Design review of a nanobody against a Hyphomicrobium pyrophosphokinase

The target was 2-amino-4-hydroxy-6-hydroxymethyldihydropteridine pyrophosphokinase from Hyphomicrobium, an enzyme of folate synthesis. The site spanned helices, strands and loops, mixing hydrophobic patches with charged side chains.

Target sequence: MSNCIIALGSNLGDKAANIDKAIALLTEPGDVKLVDRSRNYATEPWGKTDQDWFINAAIAVTTKLAPKDLLARCKDIERRMGRVPTEKWGPRIIDLDLLVYGNVAMDDPVLVLPHPHIGARAFVLAPLMDIAPDRVIAGRRVRDMHAAIDATGVRAVD

Starting nanobody (VHH): EVQLVESGGGVVQPGGSLRLSCAASGFTFRGYNMYWYRQAAGIERELIASIEFDGFTNYVDSVKGRFTISRDNSENTMYLQMNSLRAEDTGLYYCAKDEIPGGYIGPFGYGSELVWGQGTLVTVSS

Computed backbone of the complex, before any changes:
Amino acid sequence: MSNCIIALGSNLGDKAANIDKAIALLTEPGDVKLVDRSRNYATEPWGKTDQDWFINAAIAVTTKLAPKDLLARCKDIERRMGRVPTEKWGPRIIDLDLLVYGNVAMDDPVLVLPHPHIGARAFVLAPLMDIAPDRVIAGRRVRDMHAAIDATGVRAVD
Amino acid sequence: EVQLVESGGGVVQPGGSLRLSCAASGFTFRGYNMYWYRQAAGIERELIASIEFDGFTNYVDSVKGRFTISRDNSENTMYLQMNSLRAEDTGLYYCAKDEIPGGYIGPFGYGSELVWGQGTLVTVSS
């Protein structure tokens, strides 16, 4: 059993419901078990885009799935939940990102663990503070990474 | 140095076929999602097809059933087979890739930008 952290995000449709559905789909088969879940956070879009603002969350889970099998499960959920029906090809309704898989370090062409951008994103660090503030990731404690970053524009919504 | 080099464009009559290639170098090709965009004169580039790192494909409705995207990871090359070509398919066709490997960041925009090729011209006319 490995203690893993997965980030979730949605900027289309009923964003909170999309996060709830993704977690339910991930855990329904029984081989991924939810340990803890963060609050939902609202995040202003960054960069120049016509995208809506985001809801982000993070979960802690345990699983016997290997790292790449857990990744494949996350990709399957994104594809099953699909896109908002529109006339143009848009972003997915839900994104799931594998951030941490136990103490595994990987630098594989399809999967880098721990996720290289955890410390650079307030919308990742804020939910992580709810579930794993003392977790050390790539030599840095979550609370220390959070303290070092500008969290303006990220706020809890529940 | 990342390079994406498109080839295979040309002049073809309506109903004809072309196969475009995108030769990739400077990165570990098999780990990245790849895309075909096209640009008609006076219009913004539009995404027409994608192939993800694991082979999953998507198409816009206007090309679905006529175009086939594929990749050969051993040759670091992506392809677009274009059949039943129409005048509306005329344009400059671009190969693109995500800046970040496809396995852990999707099109959600977590700092992801596209890296572009130079384009290859397709002209469909009688």
């Amino acid at each position: 059993m490995s203690n893993c952290i997965i980030a979730l995000g949605s900027n289309l449709g009923d964003k909170a419901a999309n996060i709830d559905k993704a977690i339910a789909l991930l855990t329904e088969p029984g081989d991924v078990k939810l340990v803890d879940r963060s609050r939902n956070y609202a995040t202003e879009p960054w960069g120049k885009t016509d995208q809506d603002w985001f809801i982000n969350a993070a979960i802690a889970v345990t699983t016997k799935l290997a790292p790449k099998d857990l990744l494949a499960r996350c990709k399957d959920i994104e594809r099953r939940m699909g896109r908002v029906p529109t006339e143009k090809w848009g972003p997915r309704i839900i994104d799931l990102d594998l951030l941490v898989y136990g103490n595994v370090a990987m630098d594989d062409p399809v999967l880098v663990l721990p996720h290289p951008h955890i410390g650079a994103r307030a919308f990742v660090l804020a939910p992580l503070m709810d579930i794993a503030p003392d977790r050390v990731i790539a030599g840095r404690r979550v609370r220390d990474m959070h303290a070092a970053i500008d969290a303006t524009g990220v706020r809890a919504v529940d | 140095e990342v390079q994406l080099v498109e080839s295979g464009g040309g002049v073809v009559q309506p109903g004809g076929s072309l196969r475009l290639s995108c030769a990739a170098s400077g990165f570990t090709f098999r780990g990245y999602n790849m895309y075909w965009y096209r640009q008609a004169a006076g219009i913004e580039r539009e995404l027409i097809a994608s192939i993800e790192f694991d082979g999953f494909t998507n198409y816009v409705d206007s090309v679905k059933g006529r175009f086939t995207i594929s990749r050969d990871n051993s040759e670091n090359t992506m392809y677009l087979q274009m059949n039943s070509l129409r005048a509306e398919d005329t344009g400059l066709y671009y190969c693109a890739k995500d800046e970040i490997p496809g396995g852990y960041i999707g099109p959600f925009g977590y700092g992801s930008e596209l890296v572009w090729g130079q384009g290859t011209l397709v002209t469909v006319s009688s």

All structures and outcomes here were computed, and none was measured. Numbering is sequential along each chain and follows no antibody scheme.

The starting nanobody was the first working design. Its CDR1 residues T28 and R30 lay against target P109. In CDR2, E52 and D54 formed salt bridges with target R79, F56 rested on that arginine, and F53 met target K75 and V110. Binder L47, N58 and V60 gathered around target W89. In CDR3, Y104 contacted target V112, H115 and P116, while Y110 reached target F123.

1. S50N/Y110F was predicted to be neutral and was not kept. Binder F110 lay on target F123 as the tyrosine had, suggesting that the hydroxyl was dispensable. In CDR2, position 50 traded a glancing contact with target W89 for one with P85. The pose shifted, taking binder L47 from target W89 to P85 and T86.

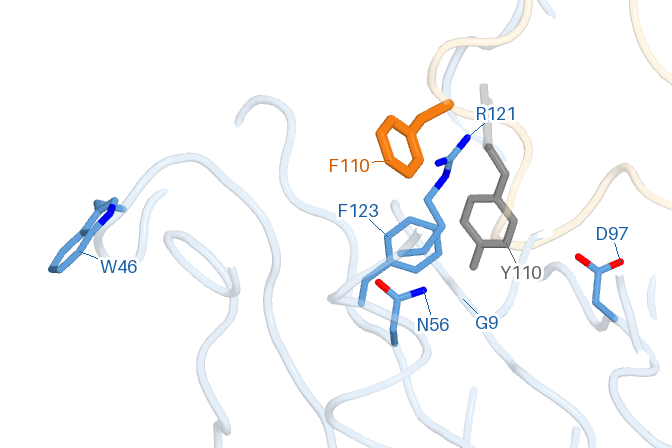
Y110F is shown with the old side chain gray, the new one orange and target residues, including W46 and F123, blue. Here and below, any dashes link polar atoms that lie close in one sampled model; only those that persist from model to model count as bonds in the text.

2. R30I/G111P made little predicted difference, so the working design stood. Isoleucine preserved the CDR1 contact with target P109, which apparently needed no charge. In CDR3, proline gave up a faint contact with target W46, while binder Y104 gained a hydrogen bond to the backbone of target V112.

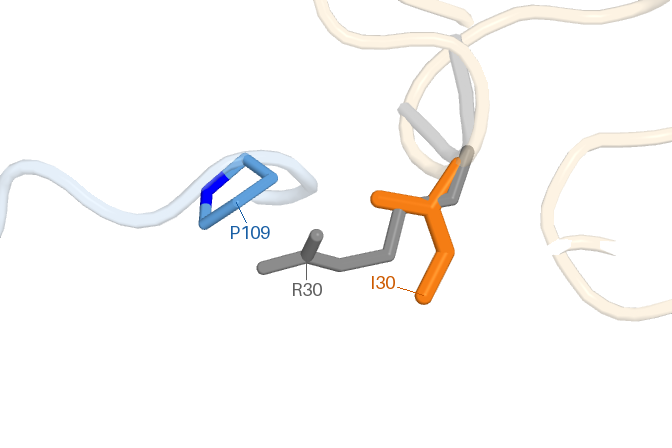
R30I is shown beside target P109.

3. F56Q/Y104W gave a large predicted loss and was dropped. It removed the CDR2 ring resting on target R79 and enlarged the CDR3 ring beside target V112, H115 and P116. Lost packing or crowding could have been responsible, but the mutant could not be placed reliably.

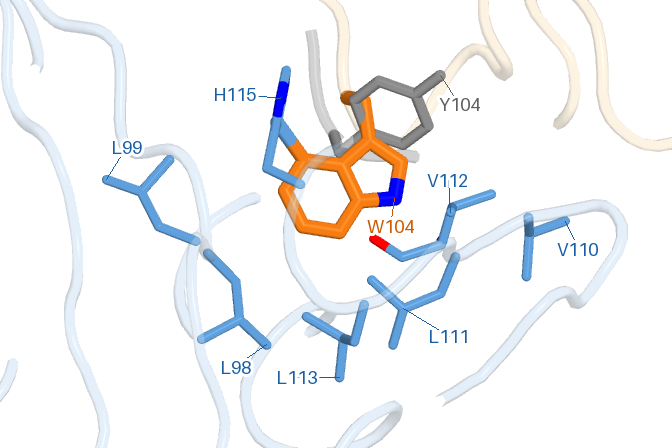
Y104W is shown near target V110, V112 and H115.

4. E52D/F108L was less likely to bind, by the model, and was set aside. The shorter CDR2 acid may have struggled to reach target R79, whereas F108 in CDR3 had no stable contact to lose at this stage. Without a dependable pose, neither swap could be singled out.

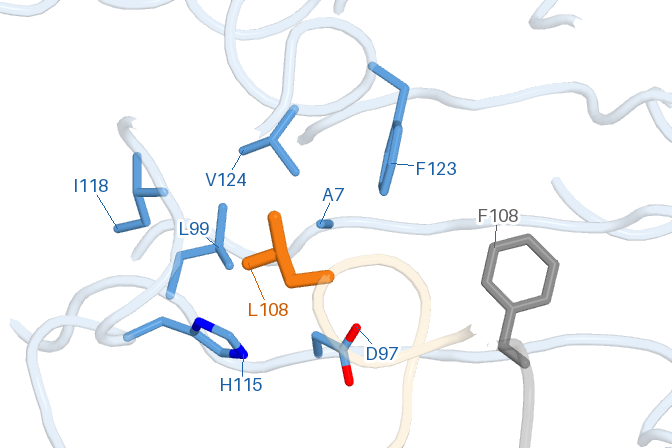
F108L, laid onto the earlier pose, is shown near target L99, H115 and V124.

5. The predicted effect of N58K/I105V was negative, and neither swap was retained. Binder N58 had rested on target W89, and I105 in CDR3 had only grazed target K75 and D97. The mutant added a charge and shortened a hydrophobic side chain, but its uncertain placement left the loss unexplained.

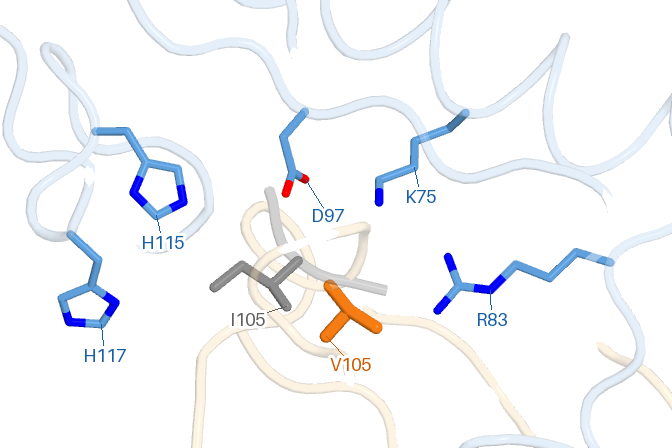
I105V is shown near target K75 and D97.

6. T28Y/N58M was predicted to be deleterious and was discarded. It put larger side chains where the binder had met target loop residues P109 and W89, and no reliable pose emerged. Both mutants that lengthened binder N58 thus fared worse, hinting at limited room, although each carried a second swap.

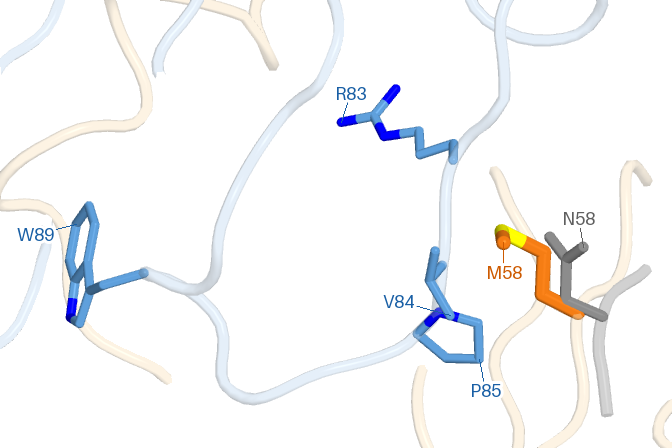
N58M is shown near target P85 and W89.

7. P107I/Y110R brought a predicted gain and became the working design. In CDR3, P107 had only brushed target D95, whereas I107 packed against D95 and F123 and made a backbone hydrogen bond to target D97. Unlike proline, isoleucine has a backbone NH to donate. Binder position 110 left target F123 for F54, and its new positive charge paired with target D95. Either swap, or both, could have supplied the gain.

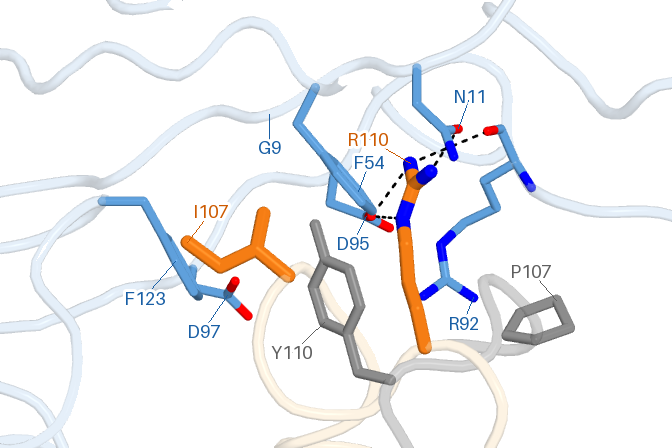
P107I/Y110R is shown near target F54, D95, D97 and F123, with the old binder laid onto the new pose.

8. E52Y/R110I was much less likely to bind, by the model, and was rejected. It removed the charges behind two salt bridges, binder E52 to target R79 and binder R110 to target D95. That was a plausible cause, though there was no trustworthy pose to confirm it.

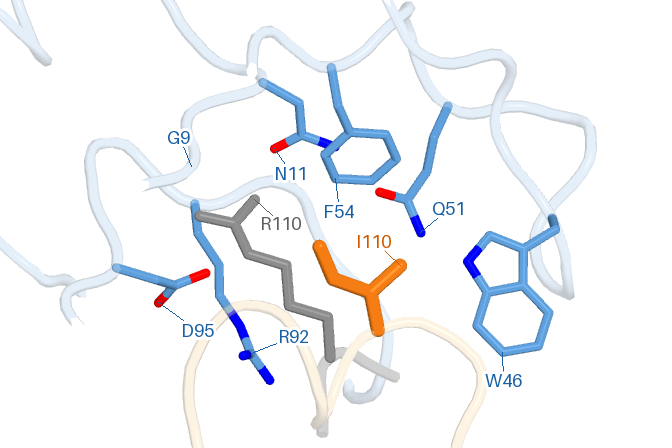
R110I is shown near target W46, F54 and D95.

9. Y104S/G109S produced a large predicted gain and was carried forward. Binder S104 gave up the tyrosine's packing but kept its hydrogen bond to the backbone of target V112, and its own backbone bonded to target H115. Nearby, binder I100 gained contact with target H117, and P101 with target P109 and V110, although CDR3 contacts with target K75 and D97 were lost. The smaller residue may have let CDR3 settle along this stretch. Binder S109 made no stable contact, but could have influenced the loop's shape.

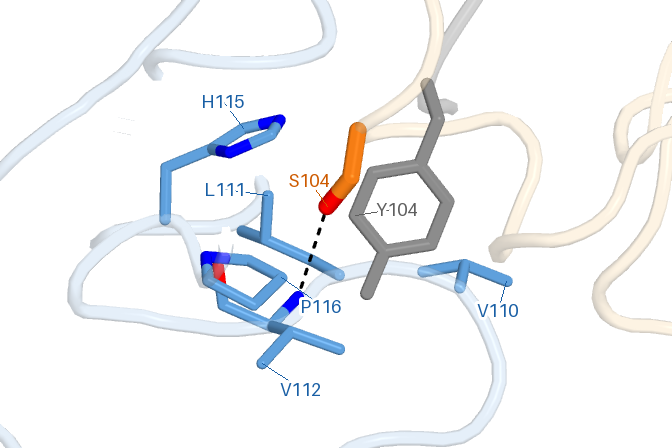
Y104S is shown beside target V112, H115 and P116.

10. G103I/S104V was predicted to be strongly deleterious and was not kept. Binder I103 packed against target L71, V110 and L111, but lost glycine's backbone-to-backbone hydrogen bond with V110. Binder V104 lost both of serine's hydrogen bonds and only skimmed target H117. Added hydrophobic contact seemed a poor substitute for these bonds, even with binder R110 regaining a salt bridge to target D95.

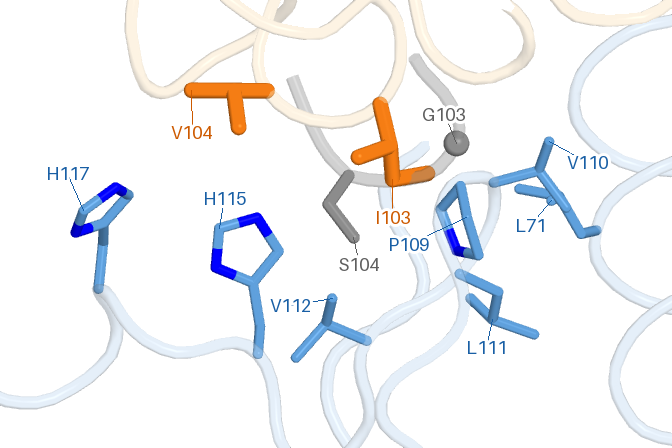
G103I/S104V is shown near target L71, V110, V112 and H115.

11. Y35R/E52T led to a predicted loss, leaving the working design unchanged. Neither residue at CDR1 position 35 held a lasting target contact. Threonine at binder position 52, short and uncharged, lost the salt bridge to target R79, which offered the more direct explanation.

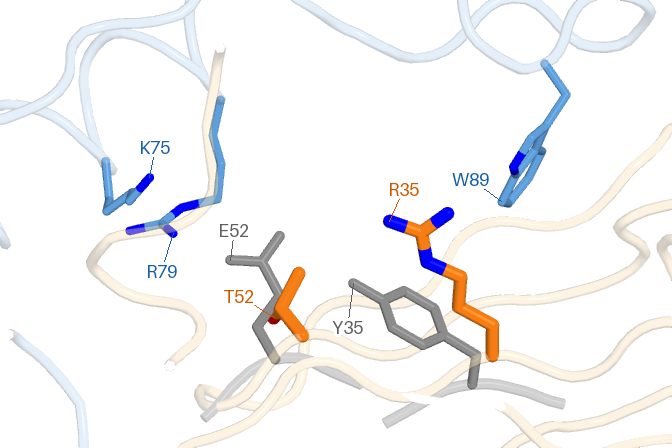
Y35R/E52T is shown with target K75, R79 and W89.

12. For D54E/S104V the predicted effect was strongly negative, and the mutant was dropped. It lengthened a CDR2 acid paired with target R79 and again removed the serine hydroxyl beside target V112. No pose was reliable. S104V had now featured in two large losses, though never alone, so the effect of D54E remained open.

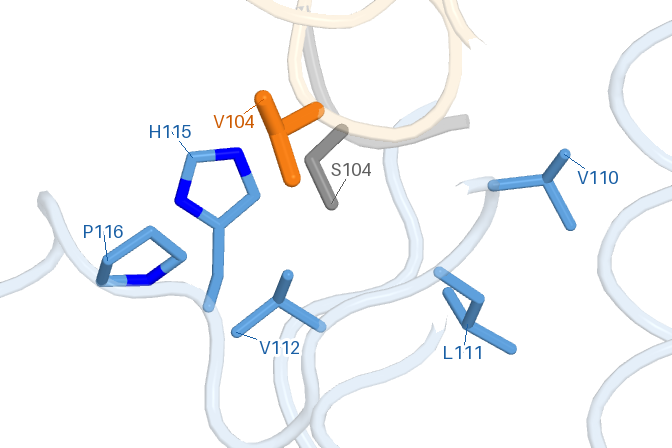
S104V is shown beside target V112 and H115.

13. By the model, T28F/G103T was far less likely to bind, and it was set aside. Binder F28 still met target P109, though R30 no longer did. T103 contacted target L71 and V110 and hydrogen-bonded to the V110 backbone, but glycine's backbone-to-backbone bond was gone, as was the bond from binder S104 to target V112. A side chain here may have pushed the two backbones out of alignment.

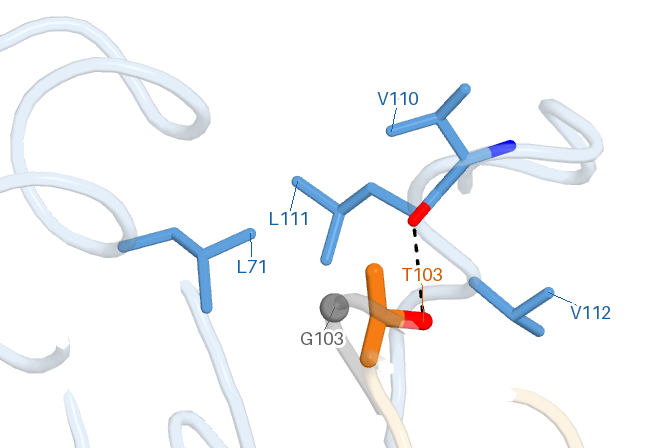
G103T is shown near target L71, V110 and V112.

14. F56Q/G103A was discarded after a large predicted loss. Even alanine at binder position 103 lost the backbone pairing with target V110, instead touching target L71 and bonding to K75. In CDR2, Q56 left target R79 for slight contacts with V84 and T86, and the E52 salt bridge disappeared. With both regions disturbed, the blame could not be divided.

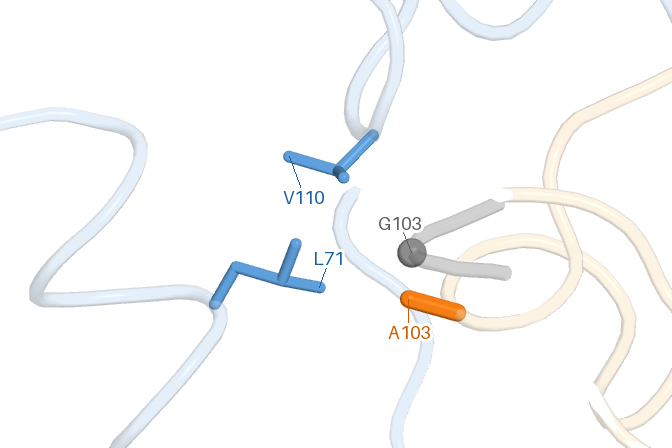
G103A is shown beside target L71 and V110.

15. F53V/D54W had a strongly negative predicted effect and was rejected. The smaller V53 kept contact with target V110 but not K75, while W54 replaced a salt bridge with faint contacts to target L71 and K75. Binder E52 switched to target R83, and F56 also left R79. Dismantling the CDR2 cluster around R79 probably accounted for much of the loss.

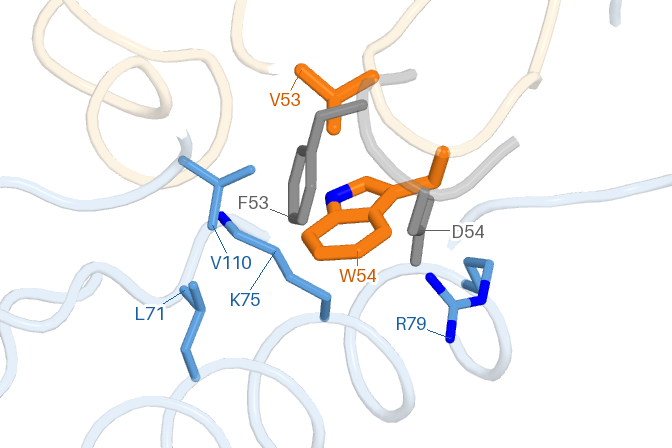
F53V/D54W is shown near target L71, K75, R79 and V110.

16. F56Y/D98Y was predicted to be beneficial and became the working design. Binder Y56 kept an aromatic ring against target R79, a favorable partner for arginine's flat, charged end. CDR3 position 98 had no stable target contact before or after. Elsewhere, binder S112 and the F108 backbone gained hydrogen bonds to target R121, while P101 left target P109. The swapped residues' own contacts did not explain the gain, which may have been indirect.

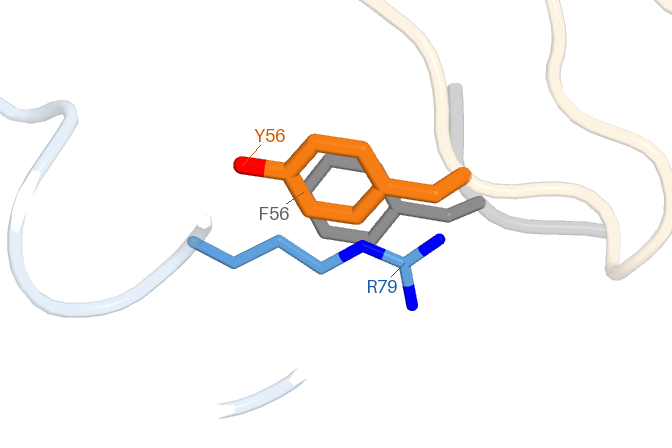
F56Y is shown beside target R79.

17. A large predicted loss followed P101Y/R110E, and it was not retained. Binder Y101 preserved proline's contacts with target V110 and V112. E110 kept a backbone hydrogen bond to target R121 but lost arginine's packing against target W46, F54 and F123 and its bond to target N56. The charge reversal was the likelier cause, since aromatic faces favor a cation over a carboxylate.

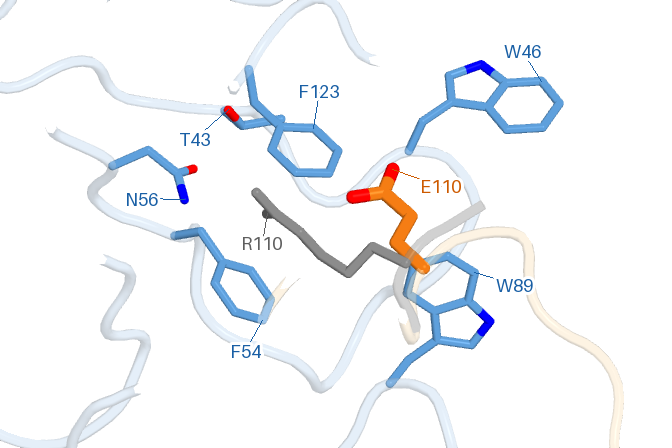
R110E is shown among target W46, F54, N56 and F123.

18. I100Q/F108Y was predicted to be highly deleterious and was dropped. Binder Q100 still lay against target H117. Y108 gained a hydrogen bond to the H117 backbone but lost contact with target L99, and both it and binder S112 lost their bonds to target R121. The added hydroxyl may have displaced the ring in a partly hydrophobic pocket, though I100Q could also have contributed.

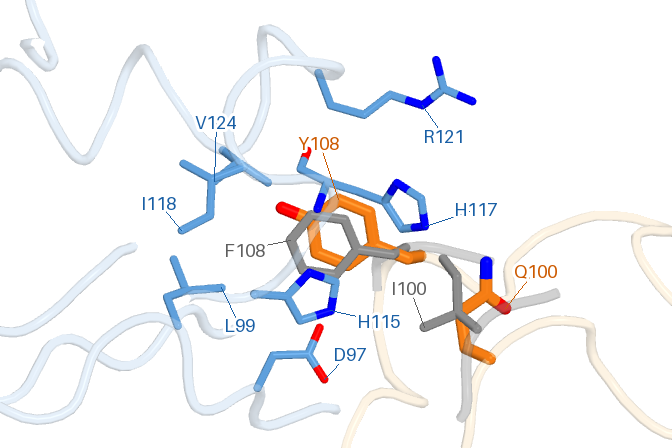
I100Q/F108Y is shown near target L99, H117 and R121.

The best design overall was mutant 16, carrying F56Y/D98Y/Y104S/P107I/G109S/Y110R. It had a confidently predicted interface and was far more likely to bind than the starting nanobody, by the model.

Final sequence: EVQLVESGGGVVQPGGSLRLSCAASGFTFRGYNMYWYRQAAGIERELIASIEFDGYTNYVDSVKGRFTISRDNSENTMYLQMNSLRAEDTGLYYCAKYEIPGGSIGIFSRGSELVWGQGTLVTVSS

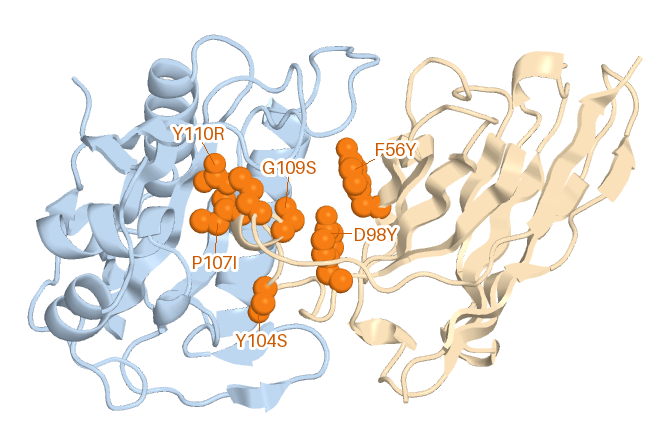
The final complex is shown with the target pale blue, the binder pale orange and side chains that differ from the start as orange spheres.

The predictions favored a CDR3 that followed target V110 to H115 through hydrogen bonds involving the backbone, with glycine at binder position 103 and a small, polar serine at 104. Further along, they favored isoleucine at 107 against target D95 and F123, phenylalanine at 108 beside target L99 and V124, and arginine at 110 among target W46, F54 and F123, supported by hydrogen bonds to target R121. In CDR2, they favored acids at 52 and 54 and an aromatic ring at 56, all surrounding target R79.

Because the swaps came in pairs, these individual preferences remained inferences. The predictions argued against adding a side chain at binder position 103, placing valine or tryptophan at 104, replacing F108, making R110 aliphatic or acidic, or removing the acids facing target R79.